Student: The target is a bacterial TIGR04540 family protein: MNILKNPTTVKLLAAQLILACDAYISMKISEKQFKDLIFHYASYHGTKLFSHNGINPTVINRIGKKRLELVNIMLQGFQYKL

The starting binder is an antibody Fv: VH: QVQLQESGPGLVKPSETLSLTCTVSGFPISGRHWHWVRQAPGKGLEWLGVIHLGFGTRYNTPFTSRLTISVDTSKNQFSLKLSSVTAADTAVYYCARIEDLTFAHWGQGTLVTVSS VL: EIVLTQSPDFQSVTPKEKVTITCRASQSVSSRLHWYQQKPDQSPKLLIKHATTLQSGIPSRFSGSGSGTDFTLTINSLEAEDAATYYCQQSRNLPLTFGQGTKLEIK

A model of the two together, with the target as the first chain:
Amino acid sequence: MNILKNPTTVKLLAAQLILACDAYISMKISEKQFKDLIFHYASYHGTKLFSHNGINPTVINRIGKKRLELVNIMLQGFQYKL
Amino acid sequence: QVQLQESGPGLVKPSETLSLTCTVSGFPISGRHWHWVRQAPGKGLEWLGVIHLGFGTRYNTPFTSRLTISVDTSKNQFSLKLSSVTAADTAVYYCARIEDLTFAHWGQGTLVTVSS
Amino acid sequence: EIVLTQSPDFQSVTPKEKVTITCRASQSVSSRLHWYQQKPDQSPKLLIKHATTLQSGIPSRFSGSGSGTDFTLTINSLEAEDAATYYCQQSRNLPLTFGQGTKLEIK
């Protein structure tokens, strides 16, 4: 699986989210693997993933509504830290 | 804590549509994969297909023209319809959930007999 | 499609003996191979996940080994309650597939 753990830009992060969602949907990765990756992005790349009002609008625009819903489901229980 | 239970008619006439519903308890249906598996009497297990709400379905090759899997989120249920059935479709039908890439959660199974 | 072939199809076994069931995949499934037990009129029950990991609540007499194409389920001291049909299943590729099953009976 060739998903970047530490994307350097918002564009790269959005691309990785698409790859991770598609890998989860095709059952190439488990729900736990997918959730752990999403939590990693939230923890270490939160400035790219989030804006003041939730998920970064640039990410939303690039990944689309269906993948956004999936990302939000996986983020349930994530503890936001400054 | 996830519980799955199949329901539907146990007898279906040839050429008609087999229809089953799986009720999911203790876990929300959205954002996860839900499967149907069947077993003809005295035979092995056969995977029929999977649904993920929002991303569609995937069916085993022999069933692509006859099988429909759908979700009703308001009832936390997913369903199977198999059209144009024959005696070869007589089987116990299971709904199942994948966890950690394994079928850790199964319904009790329901026998559907295709007979005149 | 990945075909899983189990051996043997049927085995009659004396209690307390070691039982070995094999599963051969038509192409590599890496460690994405799982084992289930099914008793008459019951749903399948997960025994071993990812070739070697024992599922919670399963007795330690059950173990799994292998990777790639060749896999083994072992029952180290057969109990009467272990009479059942055993299936391997791969989750590497869709369609998901099962082996044809191995029926164990107690002598």

Where do they meet?

Tutor: At target helices carrying Y24, I25, E31 and a stretch from K66 to M74, plus the loop from M27 to S30. With each chain numbered sequentially, heavy-chain H33 lies against target Y24, I25 and M27, while heavy-chain R32 and R97 pair with target E31. The structures and binding effects here are plausible, but computed rather than measured.

Student: What do heavy-chain R32N and R97P do together?

Tutor: These arginines, in CDR-H1 and CDR-H3, both form salt bridges with target E31. The variant is predicted to bind far worse, and no reliable pose emerges. Lost charge pairing or proline's backbone constraint could be responsible.

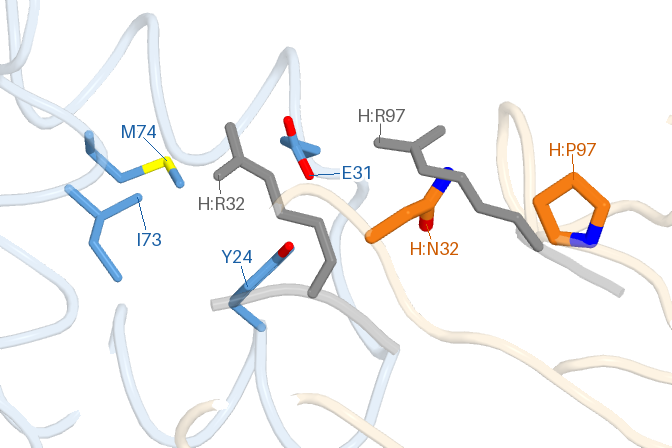
Heavy-chain R32N and R97P near target Y24, E31, I73 and M74, with old side chains gray, new ones orange and target residues blue. Each close-up shows one of several predicted models, with close polar atoms joined by dashes; the text counts only contacts that most of the models share.

Student: What about light-chain S30N and S91V?

Tutor: S30 in CDR-L1 has no consistent target contact, and S91 in CDR-L3 only grazes target M27. The pair is predicted to be beneficial and becomes the parent. Their own contacts hardly change, but heavy-chain I98 now meets target M27. The effect may be indirect, and neither edit can be credited alone.

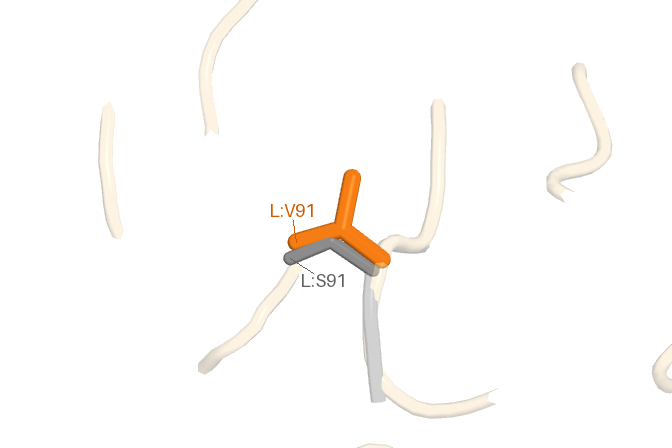
Light-chain S91V, with no target residue near enough to draw.

Student: And heavy-chain H33R?

Tutor: This CDR-H1 histidine hydrogen-bonds to the backbone of target Y24 and I25, resting against both and M27. The edit is predicted to be strongly deleterious. The binder cannot be placed with confidence; arginine is probably too long for this snug spot.

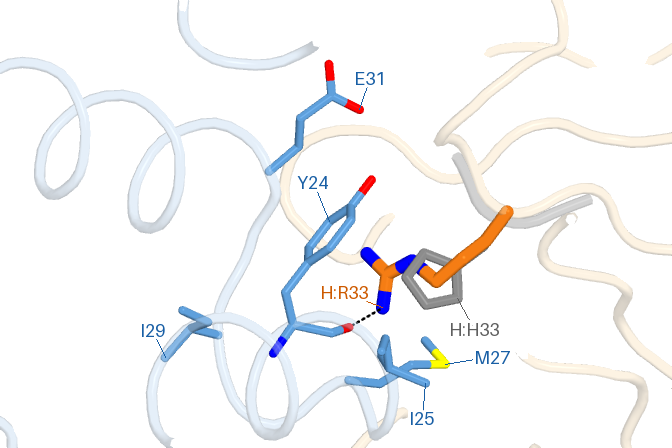
Heavy-chain H33R beside target Y24, I25 and M27.

Student: How do heavy-chain F55S and light-chain R32D fare?

Tutor: F55 in CDR-H2 covers target I25, K66 and R67. R32 in CDR-L1 hydrogen-bonds to the backbone of target M27 and K28 and leans on K28. Predicted affinity is much lower. Neither replacement holds a contact, and heavy-chain G54 loses its backbone hydrogen bond to target K66. Both new side chains may be too short.

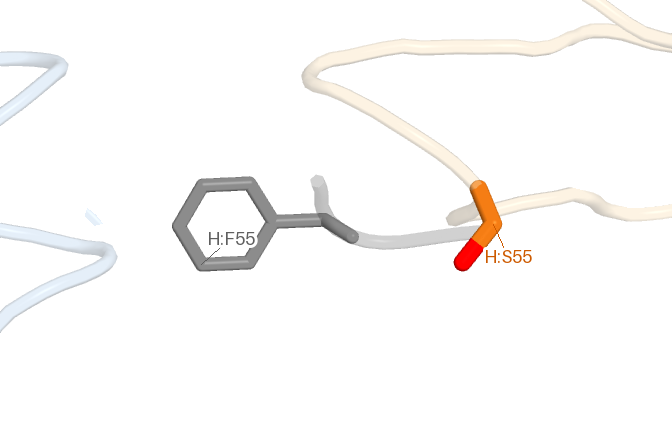
Heavy-chain F55S, with the old binder overlaid on the new pose and no target residue near enough to draw.

Student: What happens with heavy-chain L101E?

Tutor: This CDR-H3 leucine sits against target M27 and S30. The edit is predicted to destabilize the complex greatly, leaving no dependable pose. Burying a charge beside methionine is likely costly.

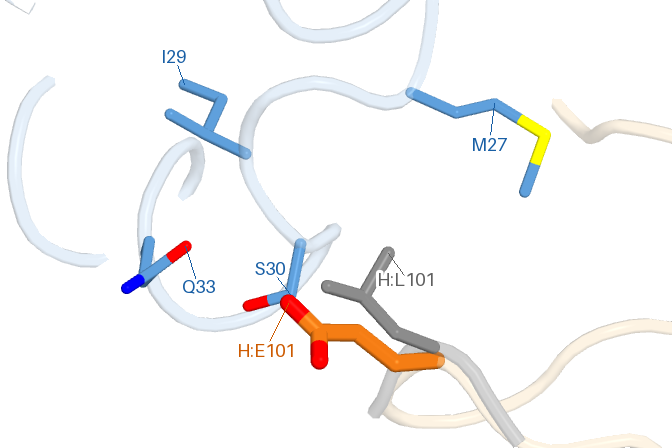
Heavy-chain L101E near target M27, I29, S30 and Q33.

Student: And heavy-chain L101V?

Tutor: It replaces the same leucine on target M27 and S30, and is also predicted to be very harmful. Its pose is uncertain. Valine is nonpolar but shorter, so leucine's reach and shape seem to matter too.

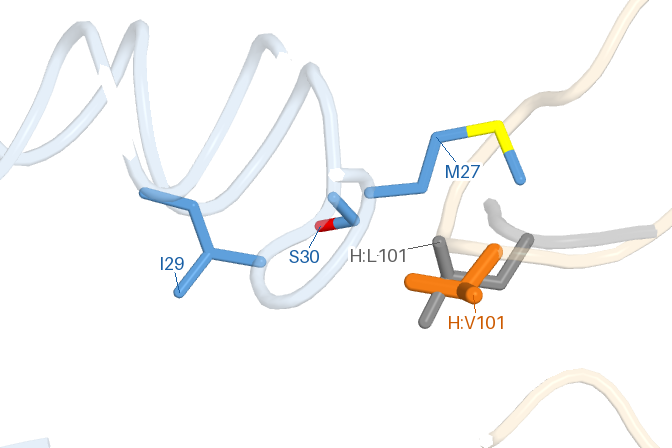
Heavy-chain L101V near target M27, I29 and S30.

Student: What does heavy-chain R32N do alone?

Tutor: The arginine lies along target E31 and pairs with its charge. The variant is predicted to bind much worse, with no trustworthy pose, even without the proline edit. Asparagine probably offers too little reach and surface.

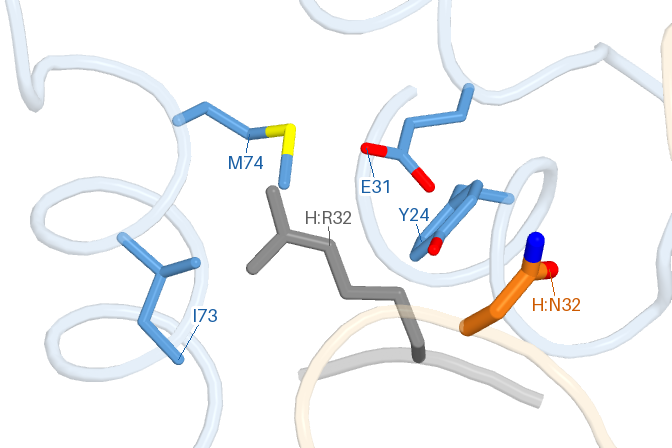
Heavy-chain R32N with target Y24, E31, I73 and M74.

Student: And heavy-chain R32Y?

Tutor: It replaces that same partner of target E31. Predicted affinity is higher, and this variant becomes the parent. Tyrosine still touches E31 and also reaches target I73 and M74. The added hydrophobic contact apparently outweighs the lost salt bridge.

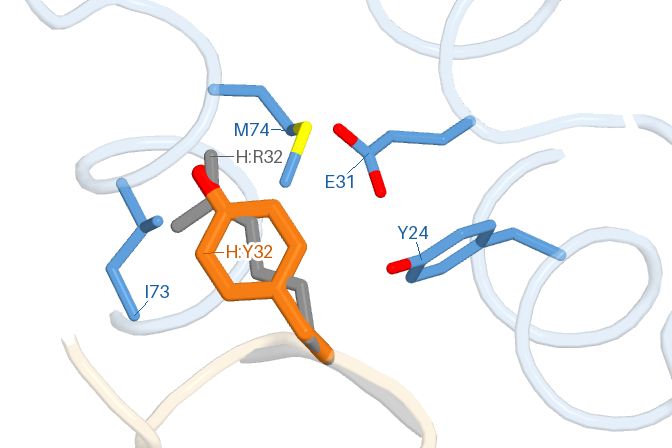
Heavy-chain R32Y with target Y24, E31, I73 and M74.

Student: How about heavy-chain Y32A?

Tutor: The tyrosine spans target E31, I73 and M74. Alanine is predicted to be highly deleterious and gives no clear pose. Together with asparagine, it suggests that this position needs a large side chain.

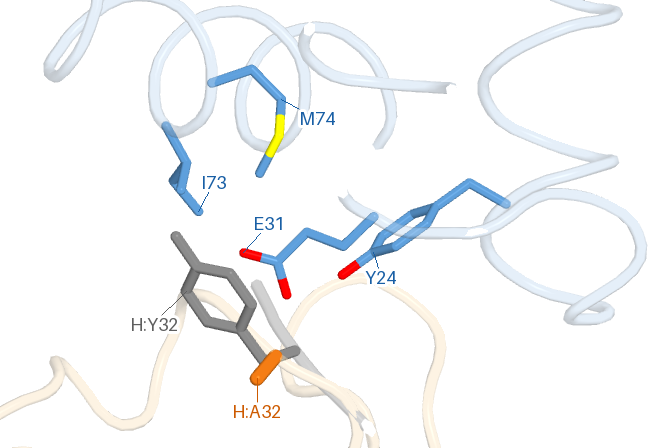
Heavy-chain Y32A with target Y24, E31, I73 and M74.

Student: What does heavy-chain F55M do?

Tutor: The ring rests on target I25, K66, R67 and L70. Predicted affinity is far lower, and the new contacts cannot be reliably assigned. Flexible methionine, although hydrophobic, probably cannot stand in for a broad, rigid ring.

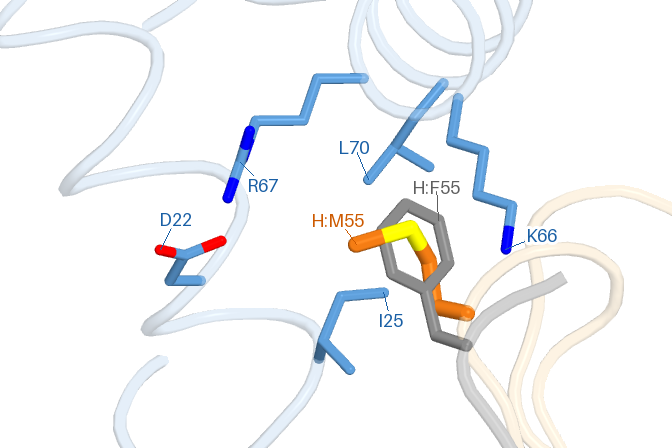
Heavy-chain F55M among target I25, K66, R67 and L70.

Student: And heavy-chain H52W with light-chain R32I?

Tutor: H52 in CDR-H2 touches target I25, while R32 hydrogen-bonds to the backbone of target M27 and K28. The pair is predicted to destabilize the complex severely. Tryptophan keeps the I25 contact, isoleucine makes no lasting one, and light-chain R92 now sits near the likewise positive target K28. Lost hydrogen bonds, repulsion or tryptophan's bulk could each contribute.

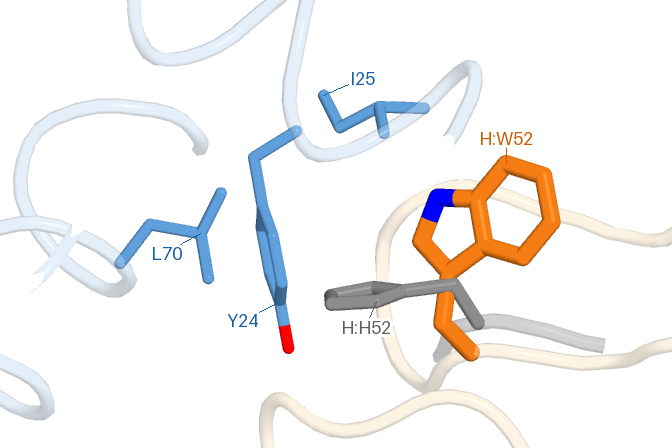
Heavy-chain H52W near target Y24, I25 and L70.

Student: What about light-chain N93D?

Tutor: This CDR-L3 asparagine just brushes target K28. The edit is predicted to be neutral, so the parent stays. Aspartate forms a salt bridge with K28, but the cost of stripping water from both charges may cancel the gain.

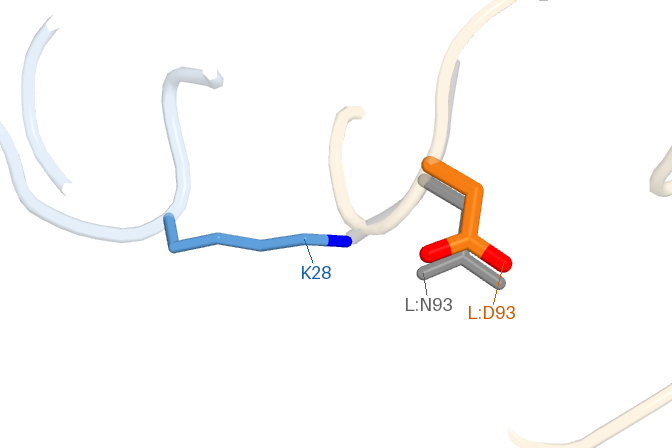
Light-chain N93D beside target K28.

Student: How do heavy-chain G54W and I98Y fare?

Tutor: The backbone of G54 hydrogen-bonds to target K66, and I98 lies against target M27. The variant is predicted to bind far worse and has no convincing pose. Either larger side chain might crowd the interface.

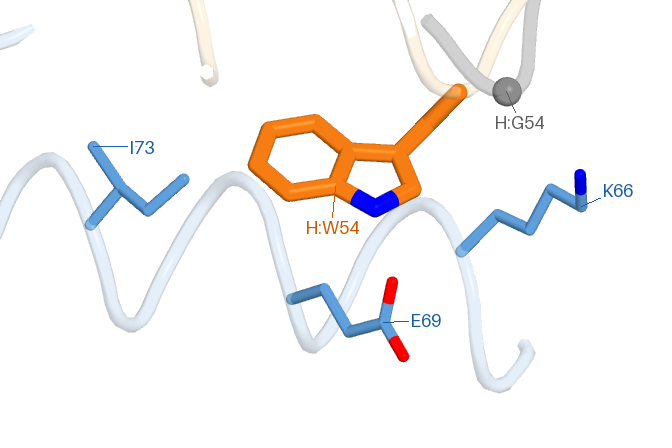
Heavy-chain G54W near target K66, E69 and I73.

Student: What happens with heavy-chain H52L?

Tutor: The histidine touches target I25. The edit is predicted to stabilize the complex greatly, making this variant the parent. Leucine touches the same residue, so the contacts alone do not explain the gain. A compact nonpolar side chain plausibly suits isoleucine better than a polar ring does.

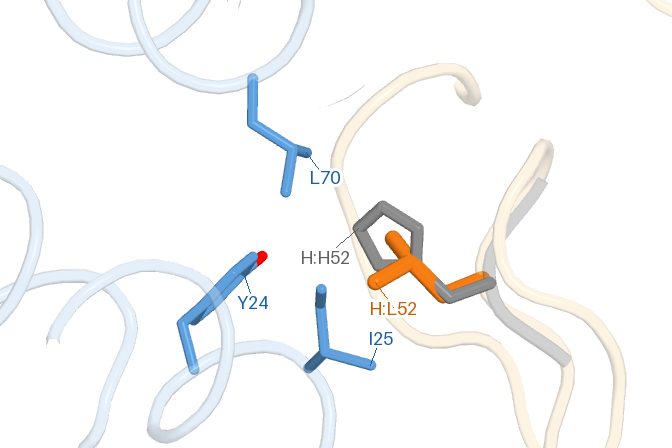
Heavy-chain H52L near target Y24, I25 and L70.

Student: And heavy-chain R97K?

Tutor: The arginine forms a salt bridge with target E31. The edit is predicted to be harmless, but brings no clear gain and is not kept. Lysine preserves the bridge, suggesting that either positive side chain serves.

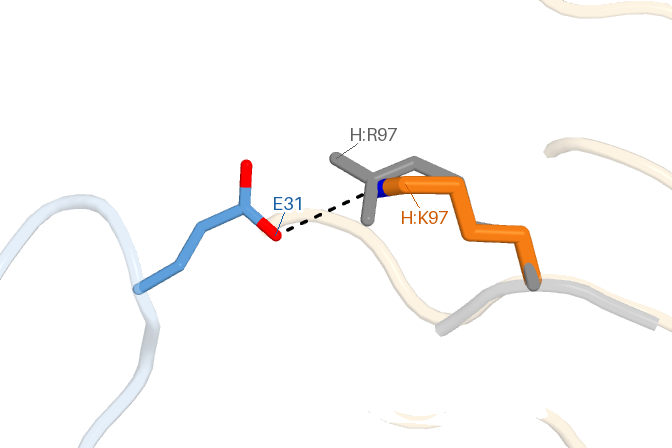
Heavy-chain R97K beside target E31.

Student: What about heavy-chain Y32M with H33F?

Tutor: Y32 contacts target E31, I73 and M74, and H33 hydrogen-bonds to the backbone of target Y24 and I25. Predicted affinity is much lower. Methionine loses I73, while phenylalanine still rests on target Y24, I25 and M27 but makes no hydrogen bonds. Either loss could matter.

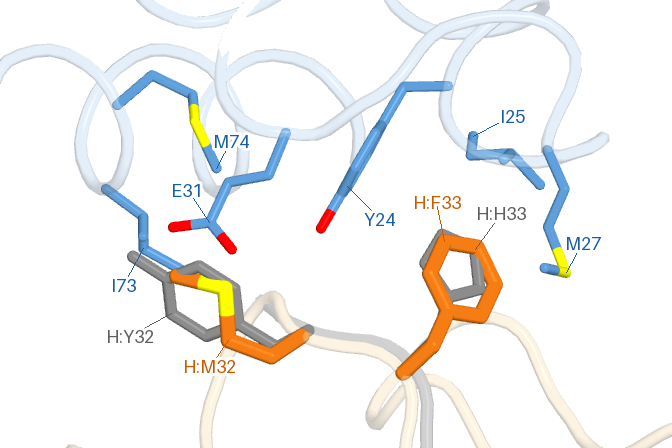
Heavy-chain Y32M and H33F with target Y24, I25, M27, E31, I73 and M74.

Student: And heavy-chain H33I?

Tutor: The histidine combines those backbone hydrogen bonds with packing against target Y24, I25 and M27. The edit is predicted to be very harmful. Isoleucine keeps Y24 and M27 but loses I25 and the hydrogen bonds. Heavy-chain L52 and L101 gain contacts with target Y24 and M27 respectively, apparently too little to replace histidine's shape and polar bonding.

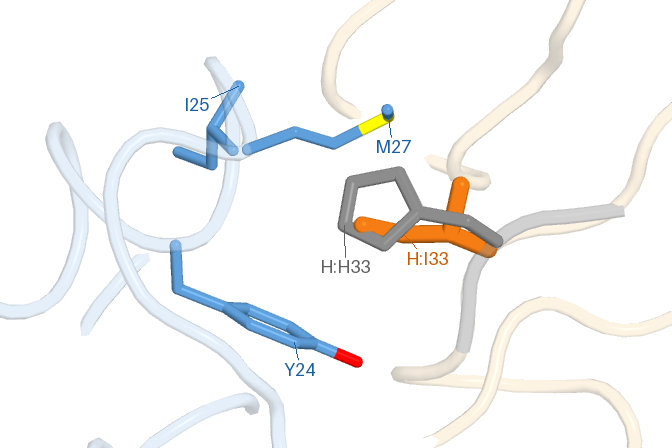
Heavy-chain H33I beside target Y24, I25 and M27.

Student: Which variant ranks highest overall?

Tutor: The one with heavy-chain R32Y and H52L plus light-chain S30N and S91V, which is predicted to bind far better than the start: VH: QVQLQESGPGLVKPSETLSLTCTVSGFPISGYHWHWVRQAPGKGLEWLGVILLGFGTRYNTPFTSRLTISVDTSKNQFSLKLSSVTAADTAVYYCARIEDLTFAHWGQGTLVTVSS VL: EIVLTQSPDFQSVTPKEKVTITCRASQSVNSRLHWYQQKPDQSPKLLIKHATTLQSGIPSRFSGSGSGTDFTLTINSLEAEDAATYYCQQVRNLPLTFGQGTKLEIK

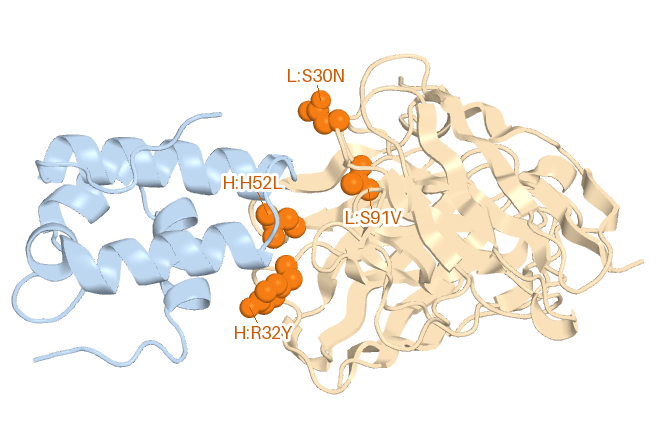
The whole final complex, with the target pale blue, the binder pale orange and side chains that differ from the start as orange spheres.

Student: What does this target want from a binder?

Tutor: The predictions favor well-fitted hydrophobic contact around hydrogen bonds to the target backbone. On the heavy chain, that means histidine at 33 for target Y24 and I25, tyrosine at 32 reaching target I73 and M74, and leucine at 52 with phenylalanine at 55 over target I25. They also favor heavy-chain leucine at 101 by target S30, and accept arginine or lysine at 97 opposite target E31.

Keeping heavy-chain G54 and I98 and light-chain N30, R32 and V91 is favored too, though that evidence comes only from paired edits. An extra salt bridge to target K28 earns no clear predicted benefit. On the heavy chain, the predictions argue against small residues at 32, replacing the histidine at 33, losing the ring at 55, and shortening or charging the side chain at 101.